Biochemist: The target is the acyl-CoA thioesterase FadM from Gammaproteobacteria: MNLWFRLLFLLLSSPFRAKLTAPLAVSRLSFRVLPNDIDSNLHMTNGRYWTIFDLGRLDLVFRMGLGRVAWRSKWAPIVSGGSIQFRRELKPFQRFVLETRLAGWVGTRIIMEQRVLIGDEEKVATRALLITGIYDRRHRRFVSTDQMMEAIGAPIVPSPELSTAAQALLAAEVAMKED

The starting design is a 72-residue minibinder: MFFSYSGFLFTKEEMKKIIKKYGKEGLKEKIKEFFKKARELEEKYGENNEEADVYFAVAYSLQERLEEVLNQ

Co-folded model of the target and the binder:
């Protein structure tokens, strides 16, 4: 599903879904594994995970009210790196929930966490951490999370404490740039 | 055969709020509107029209969840 159809989907589904309170509310999207995806579950499932993750991040941004602000201000979302851990396989026709949230931030770097949950007990099948940012194309600089919260009319709050995994991800990004 | 463009389903929690907002009959009418639009797009642009598939995905998700609620 390309970007235009993902945006259309979010726009058409939005009348049926509540706004999310920035910055700590959690986006939840429910899906079913499609029949045709089962035979390609090892490799195309990885690509499909990233596509679904993109949709989850767009859902969060849109329903927080950041989408309108980003459009008017020429802000672009950037993903600079990430890590994904698969803990459980998804079965044919498995229903799952994708959770997307802001896990924390440092300066202009925003750590987003995405989890795939299965079953009534919501066991974690997949966990991803992503390093993201907001780039202001008009002023050619990254936007701080304080600026983001202010622009959408949300209260400015301090970052949640970064997990050990989030800190390691940031360190890995720095190391990759120097190599 | 149930058809879903992306496998998307509204959550059960969302569905409760949707039904409260629109009522069961209002929701059925919204579902009909989305199916109608999807069929119009297929008539104009053919069965492989991706815009129609998005309308179908939303409509089928609402319909499946509504049927689950009605069958409880």
């Amino acid at each position: 599903m390309n970007l235009w159809f993902r945006l259309l989907f979010l726009l058409l589904s939005s009348p049926f879904r509540a706004k999310l309170t920035a910055p700590l509310a959690v986006s939840r999207l429910s899906f079913r594994v499609l029949p045709n995806d089962i035979d390609s579950n090892l490799h195309m499932t990885n690509g499909r995970y990233w596509t679904i993750f993109d949709l989850g991040r767009l859902d969060l941004v849109f329903r927080m009210g950041l989408g309108r602000v980003a459009w008017r201000s020429k802000w672009a979302p950037i993903v600079s790196g990430g890590s994904i851990q698969f803990r459980r396989e998804l079965k044919p026709f498995q229903r799952f929930v994708l959770e997307t949230r802001l896990a924390g931030w440092v300066g202009t770097r925003i750590i987003m966490e995405q989890r795939v949950l299965i079953g009534d007990e919501e066991k974690v099948a997949t966990r991803a951490l992503l390093i993201t940012g907001i780039y202001d194309r008009r002023h050619r600089r990254f936007v701080s999370t304080d600026q983001m919260m202010e622009a959408i009319g949300a209260p400015i709050v301090p970052s949640p404490e970064l997990s050990t995994a989030a800190q390691a991800l940031l360190a890995a990004e720095v190391a990759m740039k120097e190599d | 055969m149930f058809f879903s463009y992306s496998g998307f389903l509204f959550t059960k929690e969302e569905m409760k709020k949707i039904i409260k907002k629109y009522g069961k009959e209002g929701l059925k009418e919204k579902i009909k509107e989305f199916f109608k639009k999807a069929r119009e797009l297929e008539e104009k642009y053919g069965e492989n029209n991706e815009e129609a598939d998005v309308y179908f995905a939303v409509a089928y998700s609402l319909q499946e969840r509504l049927e689950e609620v009605l069958n409880q």

Where do they meet?

Structural biologist: The target offers a greasy helical face, including Phe5, Leu8, Phe9, Leu12 and Phe16, beside a strand carrying Ser30, Phe31 and Arg32. The binder's helices cover that face, while its N-terminal loop hydrogen-bonds to the strand's backbone. All structures and outcomes here are computed, and none reflects a measured affinity.

Biochemist: What does Leu9→Phe/Val54→Thr do in the binder?

Structural biologist: The pair is expected to help and becomes the baseline. In the loop, Phe9 keeps leucine's backbone hydrogen bond to target Ser30 and its contacts with Ser30, Arg32 and Arg95, and also reaches Phe31. In the third helix, Thr54 still meets target Leu8 and Phe9 but lets go of Phe5 and Leu12. Elsewhere, hydrophobic contacts rearrange and salt bridges to target Arg95 disappear. The ring plausibly covers the strand better, but neither mutation can take the credit alone.

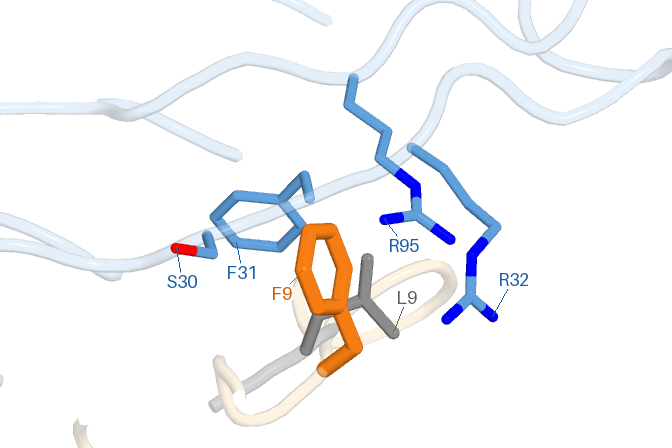
Leu9→Phe beside target Ser30, Phe31, Arg32 and Arg95, with the old side chain gray, the new one orange and target residues blue. Here and below, any dashes link polar atoms that lie close in one sampled model; the discussion ignores those that don't recur across predictions.

Biochemist: And Phe8→Gln/Phe10→Val, in the same loop?

Structural biologist: That mutant ranks far lower, with no reliable placement on the target. In the baseline, binder Phe8 nestles against target Phe9, Leu29 and Phe31, and binder Phe10 against Phe16 and Arg17. Trading those rings for a polar amide and a small branched group probably removes much of the hydrophobic contact.

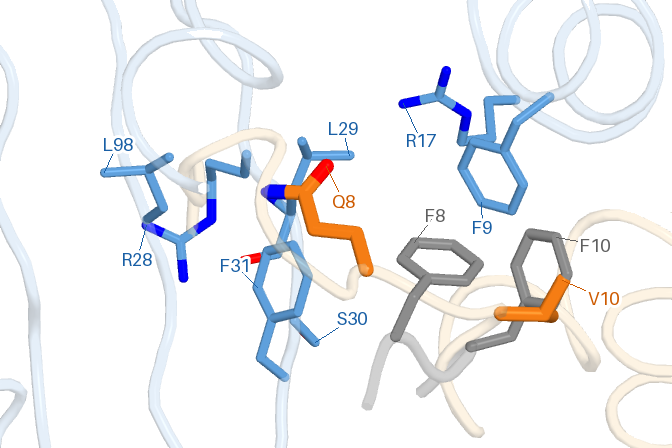
Phe8→Gln/Phe10→Val laid onto the earlier pose, near target Phe9, Arg17, Leu29 and Phe31.

Biochemist: What about Ser4→Pro/Thr54→Val?

Structural biologist: The predicted effect is strongly negative, and the docking becomes uncertain. Binder Ser4 touches target Arg6 and Thr51 and makes a backbone hydrogen bond to Arg48, while Thr54 rests against target Leu8 and Phe9. Proline could distort the loop, and the starting design accommodates Val54, so I suspect the proline, though it isn't isolated.

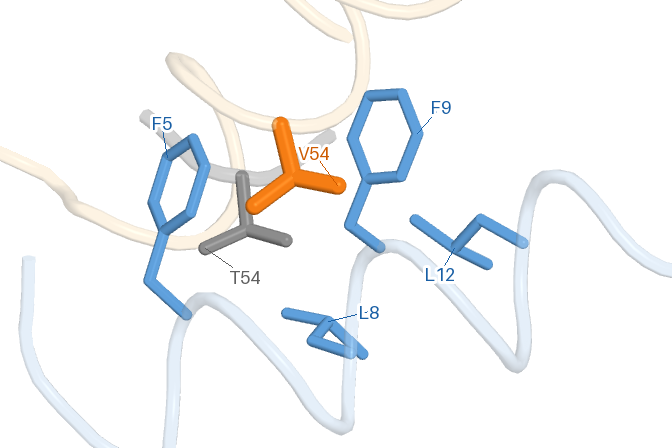
Thr54→Val near target Phe5, Leu8, Phe9 and Leu12.

Biochemist: How does Glu14→Asp fare, in the first helix?

Structural biologist: It is expected to hurt badly, leaving no dependable pose. Binder Glu14 only grazes target Arg28 in the baseline, and aspartate keeps the charge, so the contacts don't explain this.

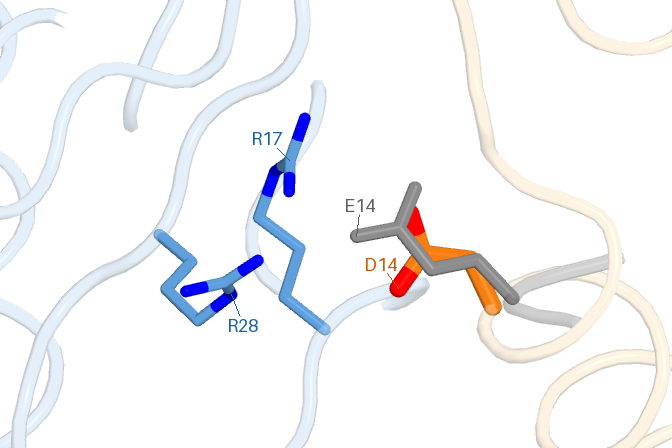
Glu14→Asp near target Arg17 and Arg28.

Biochemist: And Glu50→Tyr, in the third helix?

Structural biologist: It ranks much lower. Binder Glu50 lies against target Phe5, which might seem to invite an aromatic partner, yet the mutant finds no convincing position. The ring may be too bulky there.

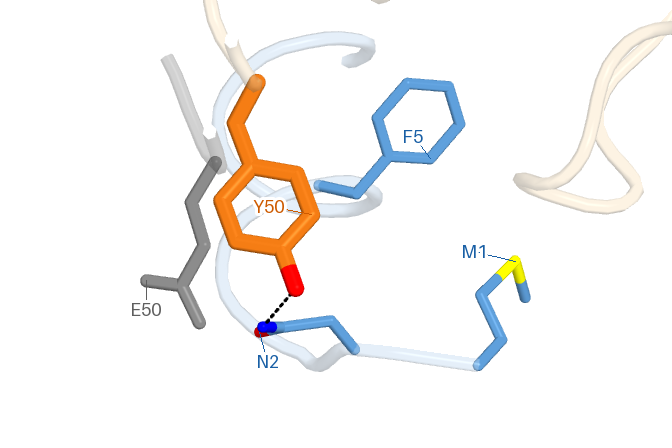
Glu50→Tyr near target Met1, Asn2 and Phe5.

Biochemist: What happens with Ser6→Asp?

Structural biologist: The predicted effect is heavily negative, again without a trustworthy complex. Binder Ser6 makes a backbone hydrogen bond to target Arg48. An acid near arginine sounds attractive, but a larger, charged group may disturb the loop shape that supports this bond.

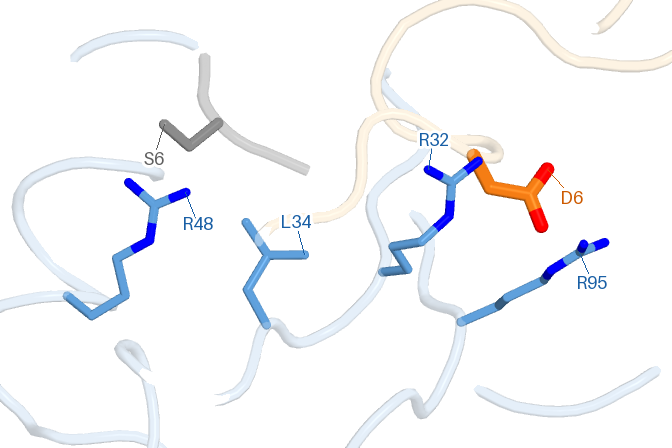
Ser6→Asp laid onto the earlier pose, near target Arg32, Leu34, Arg48 and Arg95.

Biochemist: What about Phe3→Asn?

Structural biologist: It ranks higher and joins the baseline. The backbone hydrogen bond to target Arg48 survives, while the side chain exchanges contact with target Phe5 for Met1. This loop position evidently needs no ring, though the exchange doesn't clearly explain the gain.

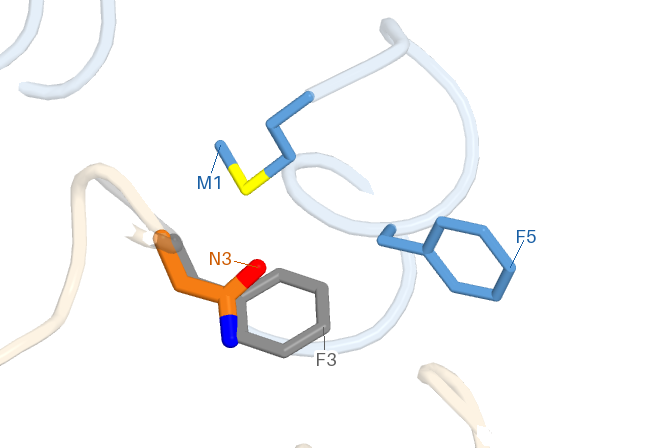
Phe3→Asn near target Met1 and Phe5.

Biochemist: And Phe2→Met/Phe8→Leu?

Structural biologist: Together they are expected to hurt greatly, and the binder's placement becomes doubtful. Its Phe2 touches target Asn36, and its Phe8 sits among target Phe9, Leu29 and Phe31. Both replacements are hydrophobic, so greasiness alone seems insufficient. Ring shape may matter at either position.

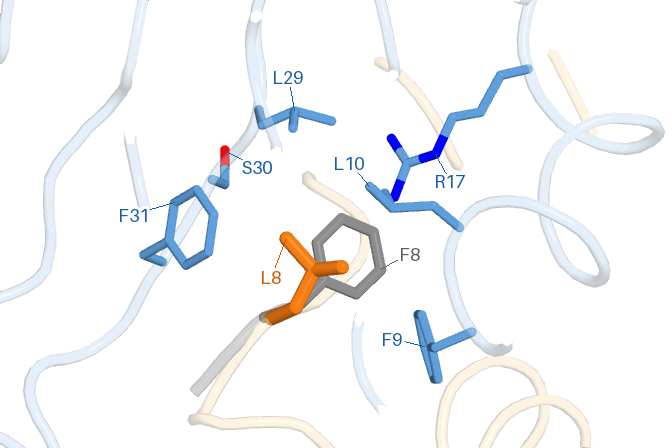
Phe8→Leu near target Phe9, Arg17, Leu29 and Phe31.

Biochemist: What does Phe9→Trp do?

Structural biologist: It ranks far below the baseline, with no credible docked arrangement. Binder Phe9 fits against target Ser30, Phe31, Arg32 and Arg95 while pairing its backbone with Ser30. The larger indole may not fit without pulling that backbone away.

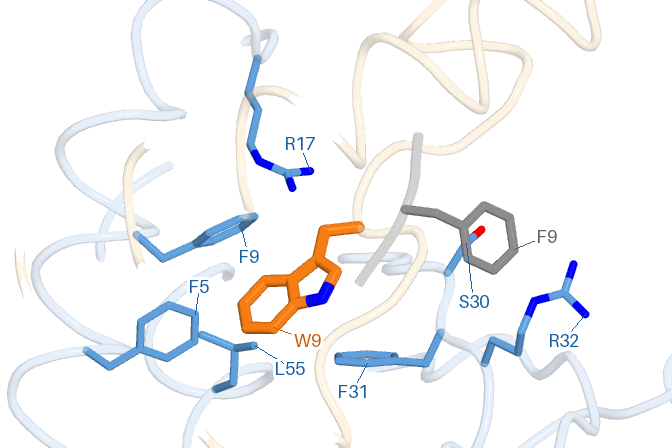
Phe9→Trp near target Ser30, Phe31 and Arg32.

Biochemist: And Phe34→Leu, in the second helix?

Structural biologist: The predicted effect is negative. Binder Phe34 reaches target Leu12 and Phe16, whereas leucine keeps no consistent contact, presumably because it is shorter. The binder's loop also loses contacts, from Phe2 to target Asn36 and from Ser4 to target Thr51.

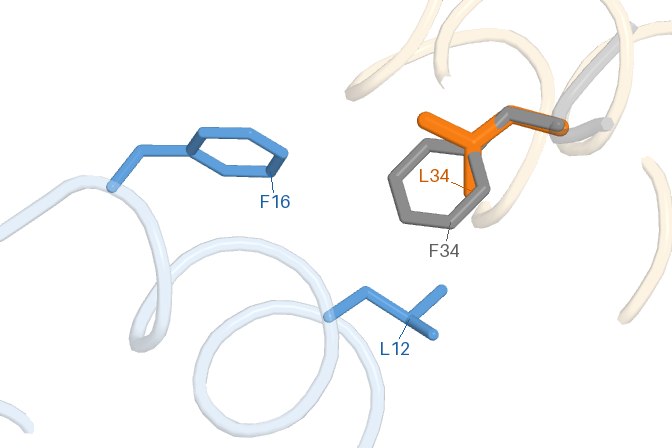
Phe34→Leu near target Leu12 and Phe16.

Biochemist: How about Ile18→Ala, in the first helix?

Structural biologist: That is expected to help substantially, and it is carried forward. Binder Ile18 leans on target Phe16, which alanine only brushes, but binder Phe10 gains contact with target Ser13. Removing bulk may let the neighboring residues settle more closely onto the target helix.

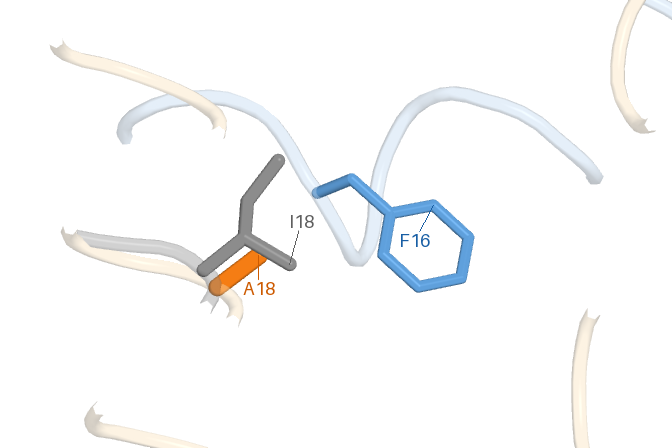
Ile18→Ala beside target Phe16.

Biochemist: What comes of Thr54→Leu?

Structural biologist: It ranks much lower. Leucine keeps threonine's contacts with target Leu8 and Phe9 and adds Leu12, while binder Tyr5 picks up target Met1. However, binder Val58 loses target Leu12 and Ser13. The longer side chain may prop the helices apart, gaining contact at its neighbor's expense.

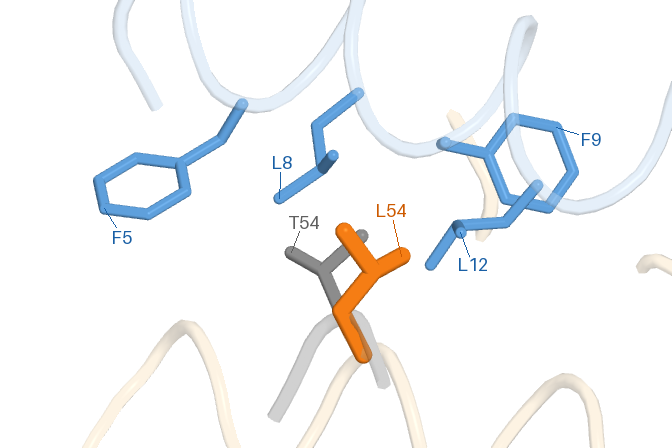
Thr54→Leu near target Phe5, Leu8, Phe9 and Leu12.

Biochemist: And Ser4→Gly/Phe9→His?

Structural biologist: The predicted effect is strongly negative. Gly4 loses serine's contact with target Arg6 and its hydrogen bond to Arg48, merely skimming Thr51 and nearby residues. His9 keeps the backbone bond to target Ser30 and touches Phe31, but gives up Arg32 and Arg95. A new salt bridge from binder Glu14 to target Arg17 doesn't compensate. Either a floppier loop or a smaller, more polar ring could be responsible.

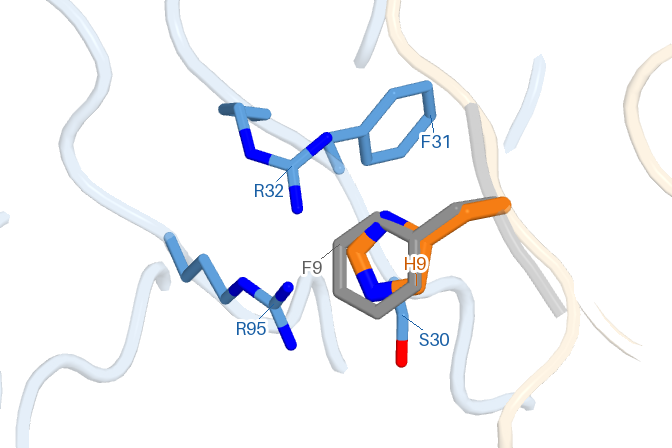
Phe9→His near target Ser30, Phe31, Arg32 and Arg95.

Biochemist: What about Phe8→Tyr?

Structural biologist: It is expected to hurt. Tyrosine still meets target Phe9, Leu29 and Phe31, but loses the contact with Arg17 that phenylalanine has in this baseline. Its hydroxyl may be awkward in such a greasy pocket.

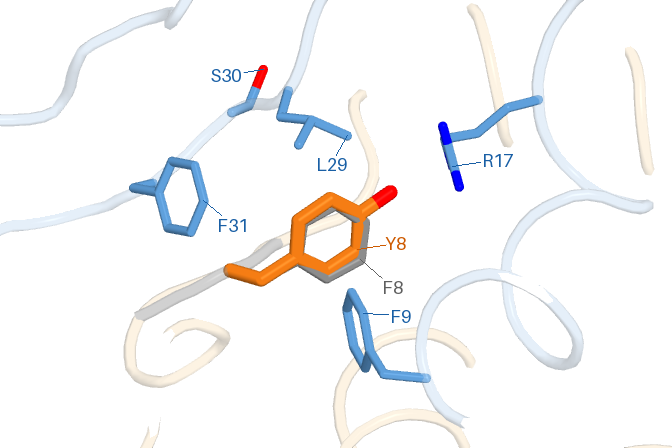
Phe8→Tyr near target Phe9, Arg17, Leu29 and Phe31.

Biochemist: And Tyr5→Met?

Structural biologist: That mutant ranks lower. Both side chains touch target Phe9, but with methionine, binder Ser4 slips away from target Arg6 and Thr51. The rigid ring may help position the loop.

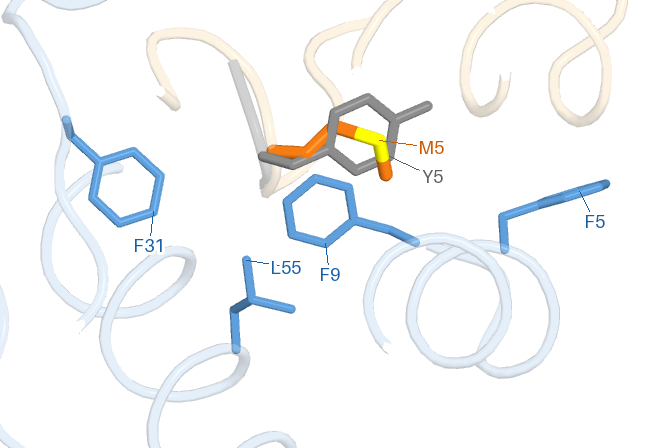
Tyr5→Met near target Phe5, Phe9, Phe31 and Leu55.

Biochemist: Which design comes out best overall?

Structural biologist: The one carrying Phe3→Asn/Leu9→Phe/Ile18→Ala/Val54→Thr, which ranks far higher than the start and has a confidently predicted interface: MFNSYSGFFFTKEEMKKAIKKYGKEGLKEKIKEFFKKARELEEKYGENNEEADTYFAVAYSLQERLEEVLNQ

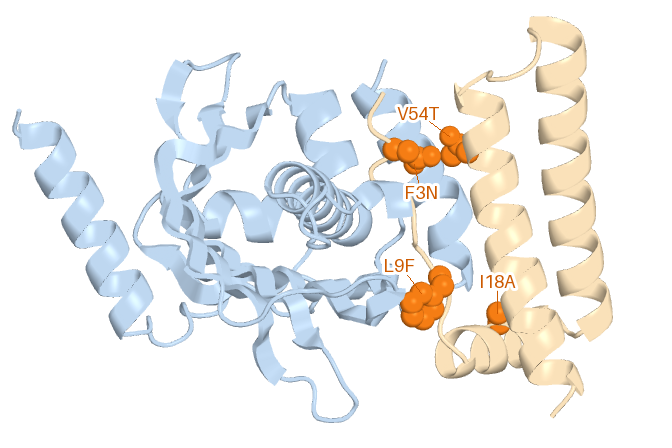
The final complex, with the target pale blue, the binder pale orange and the side chains that differ from the start as orange spheres.

Biochemist: So what does this target want from a binder?

Structural biologist: The predictions favor a loop held by backbone hydrogen bonds, from binder Gly7 and Phe9 to the target strand, and from Asn3, Ser4 and Ser6 to target Arg48. That loop does best with phenylalanine at 8, 9 and 10 and tyrosine at 5, although position 10 is never changed alone. Against the target's greasy helix, they favor the reach of binder Phe34 alongside compact residues: alanine at 18 and threonine at 54, with Val58 lying close.

They disfavor extra bulk at binder positions 18 and 54, tryptophan at 9, tyrosine at 8 or 50, and aspartate at 6 or 14. Proline and glycine at 4 are also suspect, though each appears only in a pair.